Interviewer: What is the target?

Designer: A DinB-like domain-containing protein from Bacillales, possibly a single domain of it. The site is a patch of helices and neighbouring loops, rich in aromatic and other hydrophobic side chains.

Interviewer: The target's sequence is: MNEKQIFTQINMVRQATLKEMDGVTEEQADKQPGGFSNTIRWNLGHILVVQNSLVERFGGKPVETPSRYLELFAPGTKPADWQGDVPTLTELKQALEEQPKKLEQALAGQLEDEAAKAFLGLPTVGEILNFTLYHEGVHTGTIKALKATTAE

The starting design, a 93-residue minibinder, is: HKSVRERMEEIIALMRNAVRKIEEDPSAEREFRDPAKVFQLLYRTSELINDVEDPESKKTIDRIIKILPPEDYDNLYAVLEEAAKLLEEVKRR

Predicted starting complex, target first:
Amino acid sequence: MNEKQIFTQINMVRQATLKEMDGVTEEQADKQPGGFSNTIRWNLGHILVVQNSLVERFGGKPVETPSRYLELFAPGTKPADWQGDVPTLTELKQALEEQPKKLEQALAGQLEDEAAKAFLGLPTVGEILNFTLYHEGVHTGTIKALKATTAE
Amino acid sequence: HKSVRERMEEIIALMRNAVRKIEEDPSAEREFRDPAKVFQLLYRTSELINDVEDPESKKTIDRIIKILPPEDYDNLYAVLEEAAKLLEEVKRR
């Protein structure tokens, strides 16, 4: 598995995520129907924050996330606790569109590097980055379910 | 900046709170099947194991990481209870 192949797949998964944003309104993005612990907006931000955070905190690579995004979307946060302004869907879409290229540039030639800390026993930067494909897919599936449940 | 012990206590508290809620009301298990909640535990436990120096404690925490993602919700209570017991044993060392 090489760097080009990994980023081809990252871009394919990200395009699926971005497609799920089609037709979602700001009001719909904040609906939390019974049986769900979060919202469309939270899942979108969570995808972005976790991909950066796994590469930074475990991979040891200089990938920064705005502190406001960490407050809103990091593991363990929930939209029921939000106070103040949150990113719009337009802002989240732009950030999600830009992230794969930013990561590719930041990690060029480094995917075989040993991670600073293993994540789930995954020892290299590339393996940790590859895990984010699975994580994004899980949360895009949740977005699809939220869209179906909150459609009107 | 939280110590290793403080992080263990927080993880144990998350697991024990879930166990207690499910004991009081089995339908509460649905809340804890949320992928985001399972991922939170995996994320924090993965951070923790990297800062634990004792090899036996690392083996025990690695065991926790391997059992946490249950495929069958009927086993979630047992998995969380076992994970909490294992991490409490590590904390006592």
């Amino acid at each position: 598995m090489n760097e080009k192949q990994i980023f081809t797949q990252i871009n394919m998964v990200r395009q699926a995520t971005l497609k799920e944003m089609d037709g979602v309104t700001e009001e719909q993005a904040d609906k939390q129907p019974g049986g769900f612990s979060n919202t469309i907006r939270w899942n979108l931000g969570h995808i972005l924050v976790v991909q950066n955070s796994l590469v930074e905190r475990f991979g040891g690579k200089p990938v920064e996330t705005p502190s406001r995004y960490l407050e809103l979307f990091a593991p363990g946060t929930k939209p029921a606790d939000w106070q103040g302004d949150v990113p719009t869907l337009t802002e989240l879409k732009q950030a999600l569109e830009e992230q794969p290229k930013k990561l590719e540039q930041a990690l060029a030639g480094q995917l075989e590097d040993e991670a600073a800390k293993a994540f789930l026993g995954l020892p290299t930067v590339g393996e940790i980055l590859n895990f984010t494909l699975y994580h994004e897919g899980v949360h895009t599936g949740t977005i699809k379910a939220l869209k179906a449940t909150t459609a009107e | 900046h939280k110590s290793v012990r403080e992080r263990m206590e927080e993880i144990i508290a998350l697991m024990r709170n879930a166990v207690r809620k499910i004991e009081e009301d089995p339908s509460a298990e649905r809340e804890f099947r949320d992928p985001a909640k399972v991922f939170q535990l995996l994320y924090r436990t993965s951070e923790l194991i990297n800062d634990v120096e004792d090899p036996e404690s690392k083996k025990t925490i690695d065991r926790i990481i391997k059992i946490l993602p249950p495929e069958d919700y009927d086993n979630l209570y047992a998995v969380l209870e076992e994970a909490a017991k294992l991490l409490e044993e590590v904390k006592r060392r």

How do they meet?

Designer: Mainly through the binder's third helix, where F39 lies against target V50, P75, F119, F131 and H135, and Y43 against target L54, F58 and P75. All structures and outcomes here are inferred by computation, not measured. Each mutant is compared with the incumbent, the best design so far.

Interviewer: Suppose A36G were introduced into the binder. What would happen to its binding?

Designer: It is predicted to weaken greatly. A36, early in the third helix, rests its methyl group on target W42, and with glycine the binder has no reliable modelled placement. Glycine removes that methyl and favours helices less, and either could contribute.

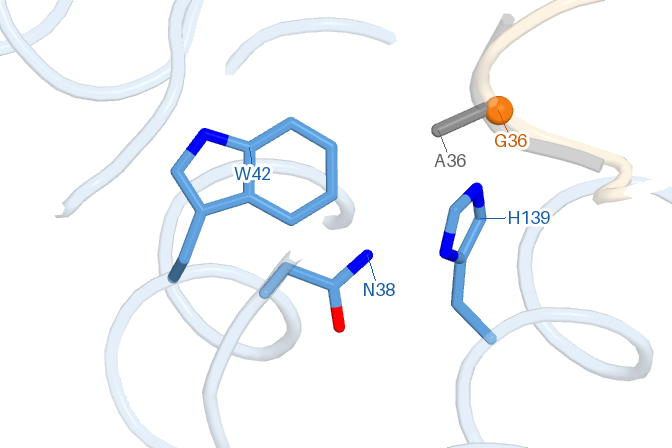
A36G near target N38, W42 and H139, with the old side chain gray, the new one orange and target residues blue. Only one of the repeated predictions is pictured each time, with dashes for its possible hydrogen bonds; the text counts only contacts that most of the models share.

Interviewer: Is binding worse or better with D34S?

Designer: Worse, in the prediction. D34, in the loop before the third helix, forms a hydrogen bond with target S37, whereas serine only grazes that residue. It is probably too short to replace the carboxylate.

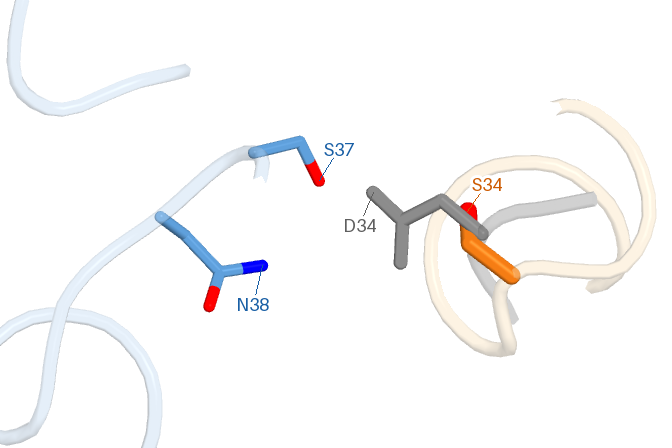
D34S beside target S37 and N38.

Interviewer: Is E47G favourable or unfavourable?

Designer: Strongly unfavourable for predicted binding. E47, on the third helix, makes a salt bridge with target R57 and leans on target F58. With glycine, no dependable pose emerges. The change removes charge, bulk and helix support at once, so this mutant alone cannot say which matters.

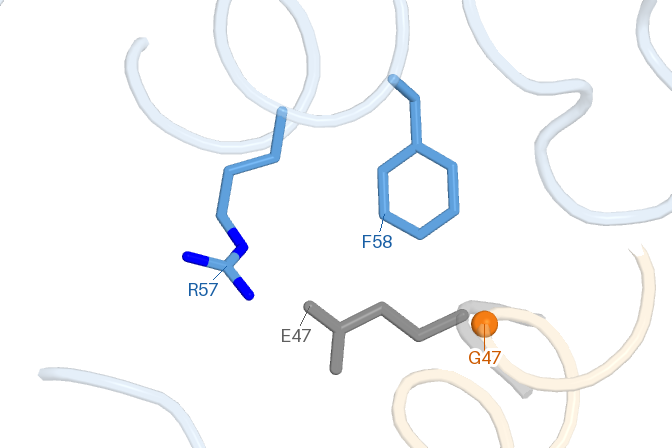
E47G, laid onto the earlier design's pose, with target R57 and F58.

Interviewer: What would P69F do?

Designer: It would likely improve binding. The binder's loop proline has no consistent contact with the target, while phenylalanine reaches target L120, F131 and Y134. The large ring plausibly extends the interface over hydrophobic surface that proline leaves unused. This mutant becomes the incumbent.

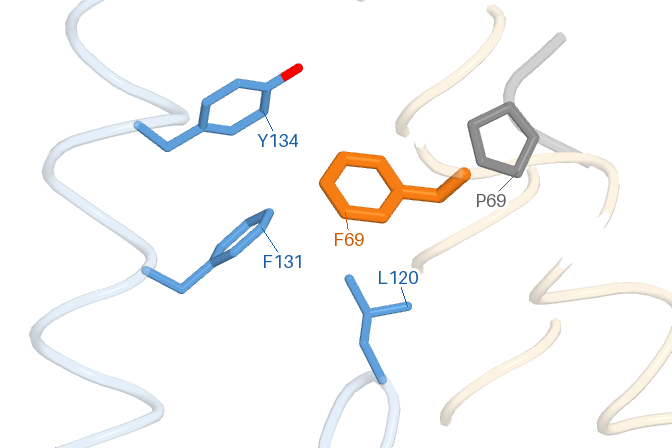
P69F with target L120, F131 and Y134.

Interviewer: Does I49A make binding worse or better?

Designer: Neither; predicted binding is about the same. Although position 49 is on the third helix, neither isoleucine nor alanine keeps contact with the target, which may explain the indifference. The incumbent retains I49.

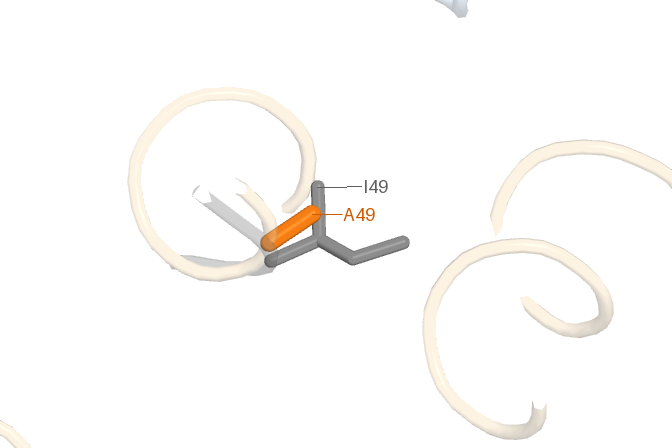
I49A, with no target residue near enough to be drawn.

Interviewer: Would you call Q40A favourable or unfavourable?

Designer: Neither; it looks neutral in the prediction. Q40, on the third helix, lies against target G76, and alanine touches the adjacent target P75 instead. The glutamine amide seems to offer little that a methyl cannot. Q40 stays for now.

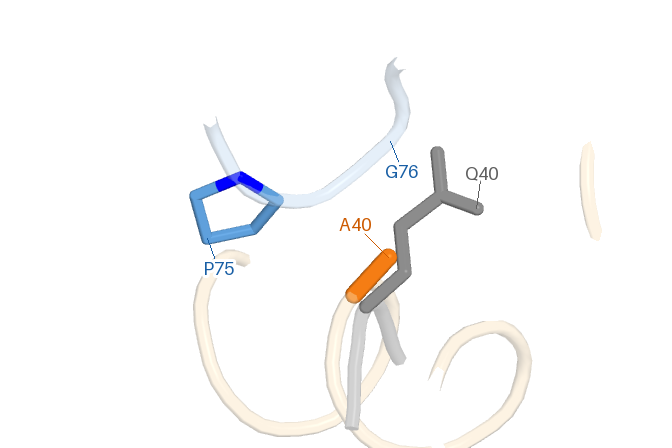
Q40A next to target P75 and G76.

Interviewer: Suppose P35S and E47M went in together. What would happen?

Designer: Binding would probably weaken a great deal. P35, at the start of the third helix, sits on target V138, but serine leaves it and just brushes target S37 and N38. M47 keeps target F58 and reaches target K117, without the salt bridge. The hydrogen bonds from binder D34 to target S37 and from binder S46 to the backbone of target L120 also disappear, while binder E31 bonds to target S37 and binder Q40 meets target P75. That suggests a shifted interface, but the pair does not reveal which change is responsible. Neither is kept.

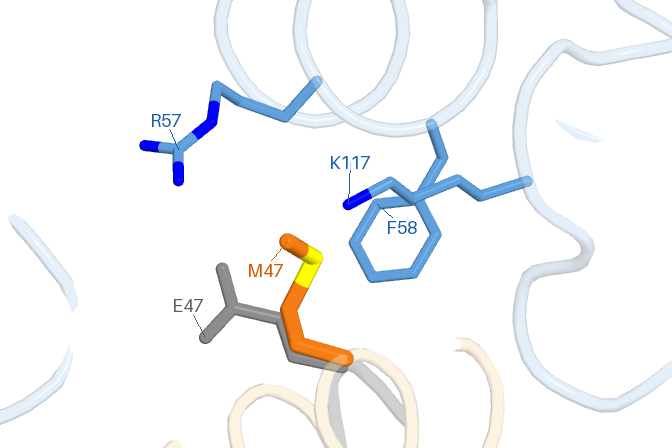
E47M with target R57, F58 and K117.

Interviewer: Is binding worse or better with D51E and F69Y?

Designer: It is predicted to be essentially unchanged. D51, on the third helix, skims target K117, and glutamate has no lasting contact. Y69 still covers target L120 and F131, though no longer Y134. Keeping an aromatic ring there may be enough, with the caveat that the changes come together. The incumbent stands.

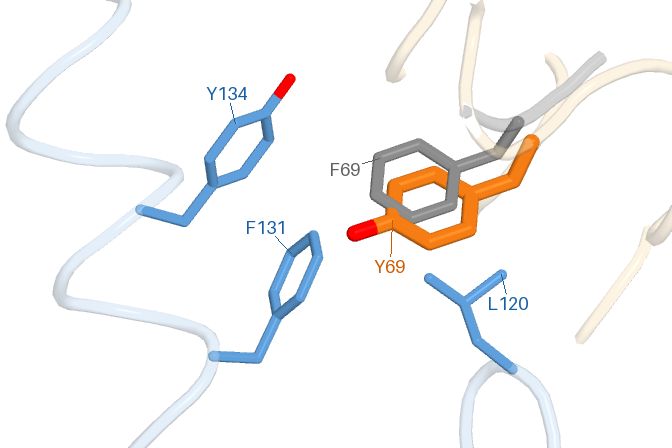
F69Y with target L120, F131 and Y134.

Interviewer: How would you rate R7Q with Q40H?

Designer: Favourable for predicted binding. Position 7, on the first helix, stays clear of the target with either residue. H40 lies against both target P75 and G76, where glutamine meets only G76. A flat ring might cover that loop better than glutamine or alanine does, but without either change alone I cannot assign the credit. Both enter the incumbent, alongside F69.

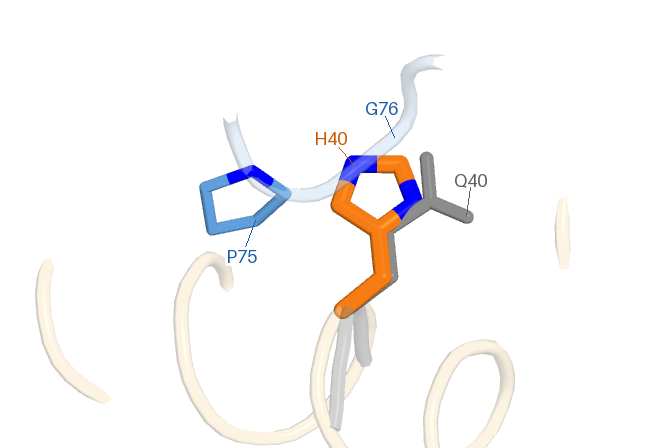
Q40H beside target P75 and G76.

Interviewer: What if S46F were introduced?

Designer: Expect much weaker binding. S46, on the third helix, tucks against target F58 and F119 and forms a hydrogen bond with the backbone of target L120. Phenylalanine touches these residues but cannot make the bond. Although binder N50 gains contact with target A118, binder F39 loses target F119, binder L42 loses target L120, and binder E47 loses target F58. The ring seems to wedge the surfaces apart, so S46 remains.

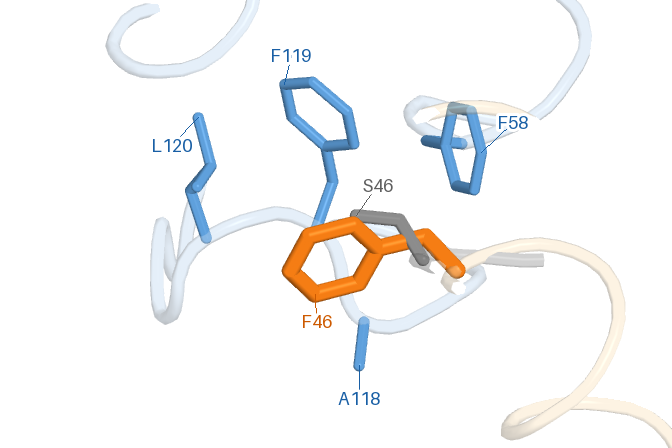
S46F among target F58, A118, F119 and L120.

Interviewer: Worse or better with A36L?

Designer: Far worse, as modelled. Leucine gives up alanine's contact with target W42 and meets target H139 instead. The space beside the tryptophan may be too tight for a branched side chain. The incumbent keeps alanine.

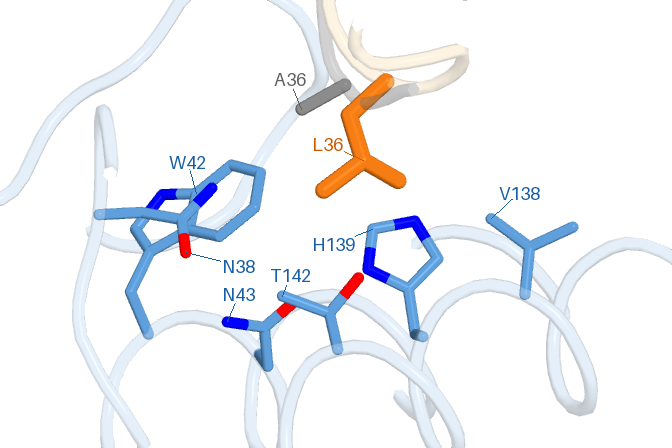
A36L among target N38, W42, N43, V138, H139 and T142.

Interviewer: Is I65M favourable or unfavourable?

Designer: Neither; it is computed to be about neutral. Both side chains reach from the binder's fourth helix to target L120, so that hydrophobic contact apparently tolerates either shape. I65 stays.

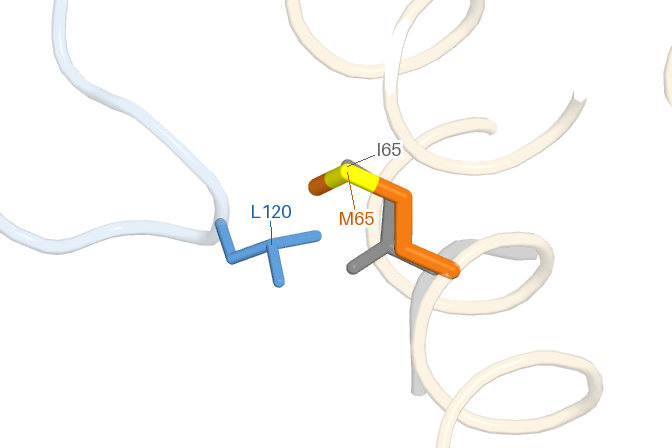
I65M against target L120.

Interviewer: Suppose we take A36Y. What happens to binding?

Designer: It would likely fall sharply. Tyrosine keeps the contact with target W42, adds target G76, and forms hydrogen bonds with the backbone of target G76 and T77. Those contacts do not explain the loss. Taken with glycine and leucine, the result suggests that this position needs something close to alanine's size, and A36 remains.

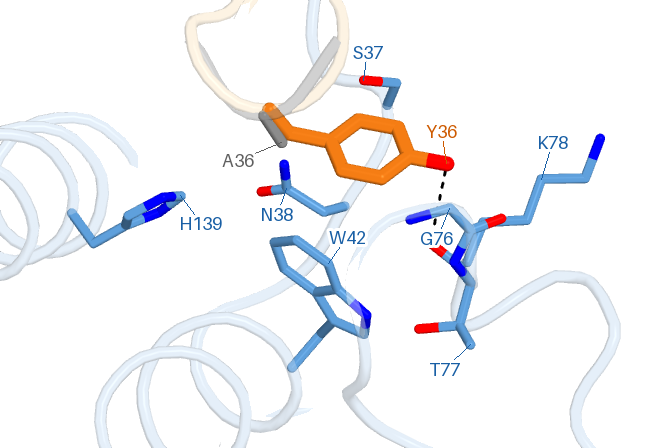
A36Y among target S37, N38, W42, G76, T77, K78 and H139.

Interviewer: Is binding better or worse with E47I?

Designer: Neither; the prediction hardly moves. Isoleucine rests on target R57 and F58 with no salt bridge, and binder S46 loses its hydrogen bond to target L120. Both interactions therefore look dispensable in this mutant. Glycine's large drop more plausibly reflects lost packing or helix stability than lost charge. The incumbent keeps E47.

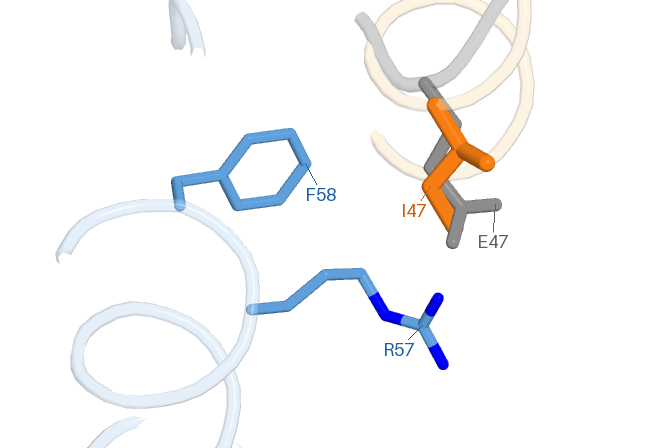
E47I with target R57 and F58.

Interviewer: And L42V with S46M: favourable or unfavourable?

Designer: Unfavourable, by prediction. L42, on the third helix, lies against target L120, which the shorter valine scarcely reaches. M46 touches target F58, F119 and L120 but lacks serine's hydrogen bond, and binder E47 again loses target F58. Crowding at 46 would fit the phenylalanine result, though the shortening at 42 may contribute too. Neither is carried forward.

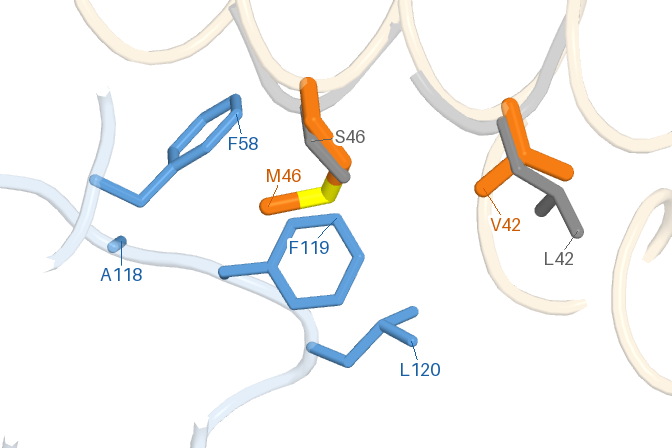
S46M and L42V with target F58, A118, F119 and L120.

Interviewer: What would E31N and E47M do together?

Designer: Probably little to binding. Position 31, on the second helix, only grazes target S37 with either residue. M47 trades the salt bridge for contact with target K117 and keeps target F58. Since methionine is tolerated here, P35S becomes the likelier cause of the earlier pair's drop, although the backgrounds differ and it is never seen alone. The incumbent is unchanged.

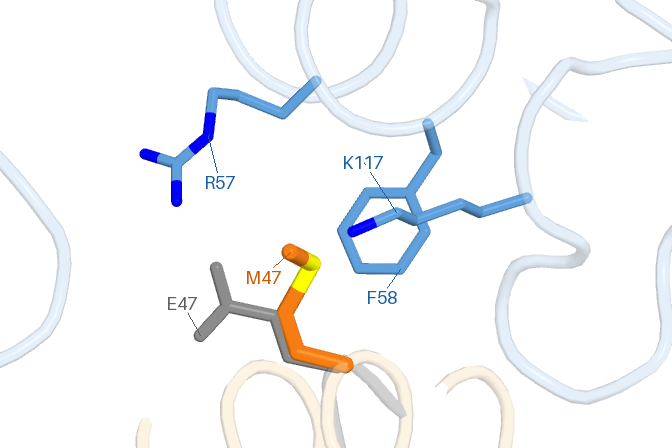
E47M with target R57, F58 and K117.

Interviewer: Which design is best overall?

Designer: The one carrying R7Q, Q40H and P69F. It is predicted to bind far better than the starting design, with a confidently modelled interface. Its sequence is: HKSVREQMEEIIALMRNAVRKIEEDPSAEREFRDPAKVFHLLYRTSELINDVEDPESKKTIDRIIKILFPEDYDNLYAVLEEAAKLLEEVKRR

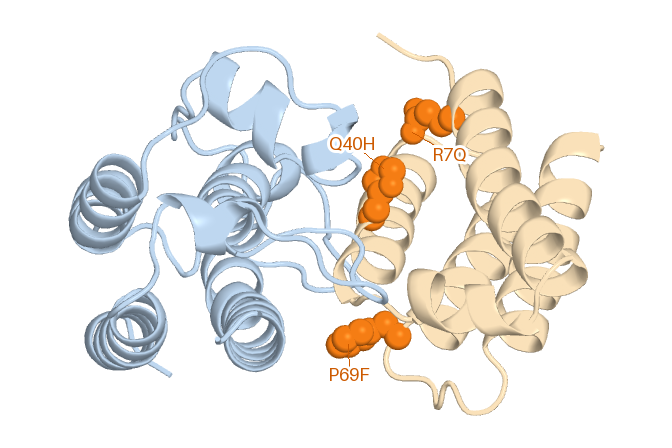
The whole final complex, with the target pale blue, the binder pale orange and the side chains that differ from the start as orange spheres.

Interviewer: So what does this target want from a binder?

Designer: The predictions favour a helix laid across its hydrophobic patch. Binder F39 and Y43 provide the aromatic centre, and binder N50 bonds to the backbone of target A118, though none of these is varied here. Binder L42 and I65 cover target L120, with methionine also acceptable at 65. An aromatic ring at binder position 69, reaching target F131 and Y134, gives the clearest gain. Histidine at 40 is favoured in combination with Q7.

Near the start of that helix, they favour binder D34 for hydrogen bonding to target S37 and N38, and probably binder P35 against target V138. Binder position 47 needs a side chain that can lean on target F58, apparently charged or not.

The tight spots seem to need small residues: alanine at 36 against target W42, and serine at 46 by target F58 and F119. The predictions argue against bulk at either, even when it brings new contacts, and against glycine at 36 or 47.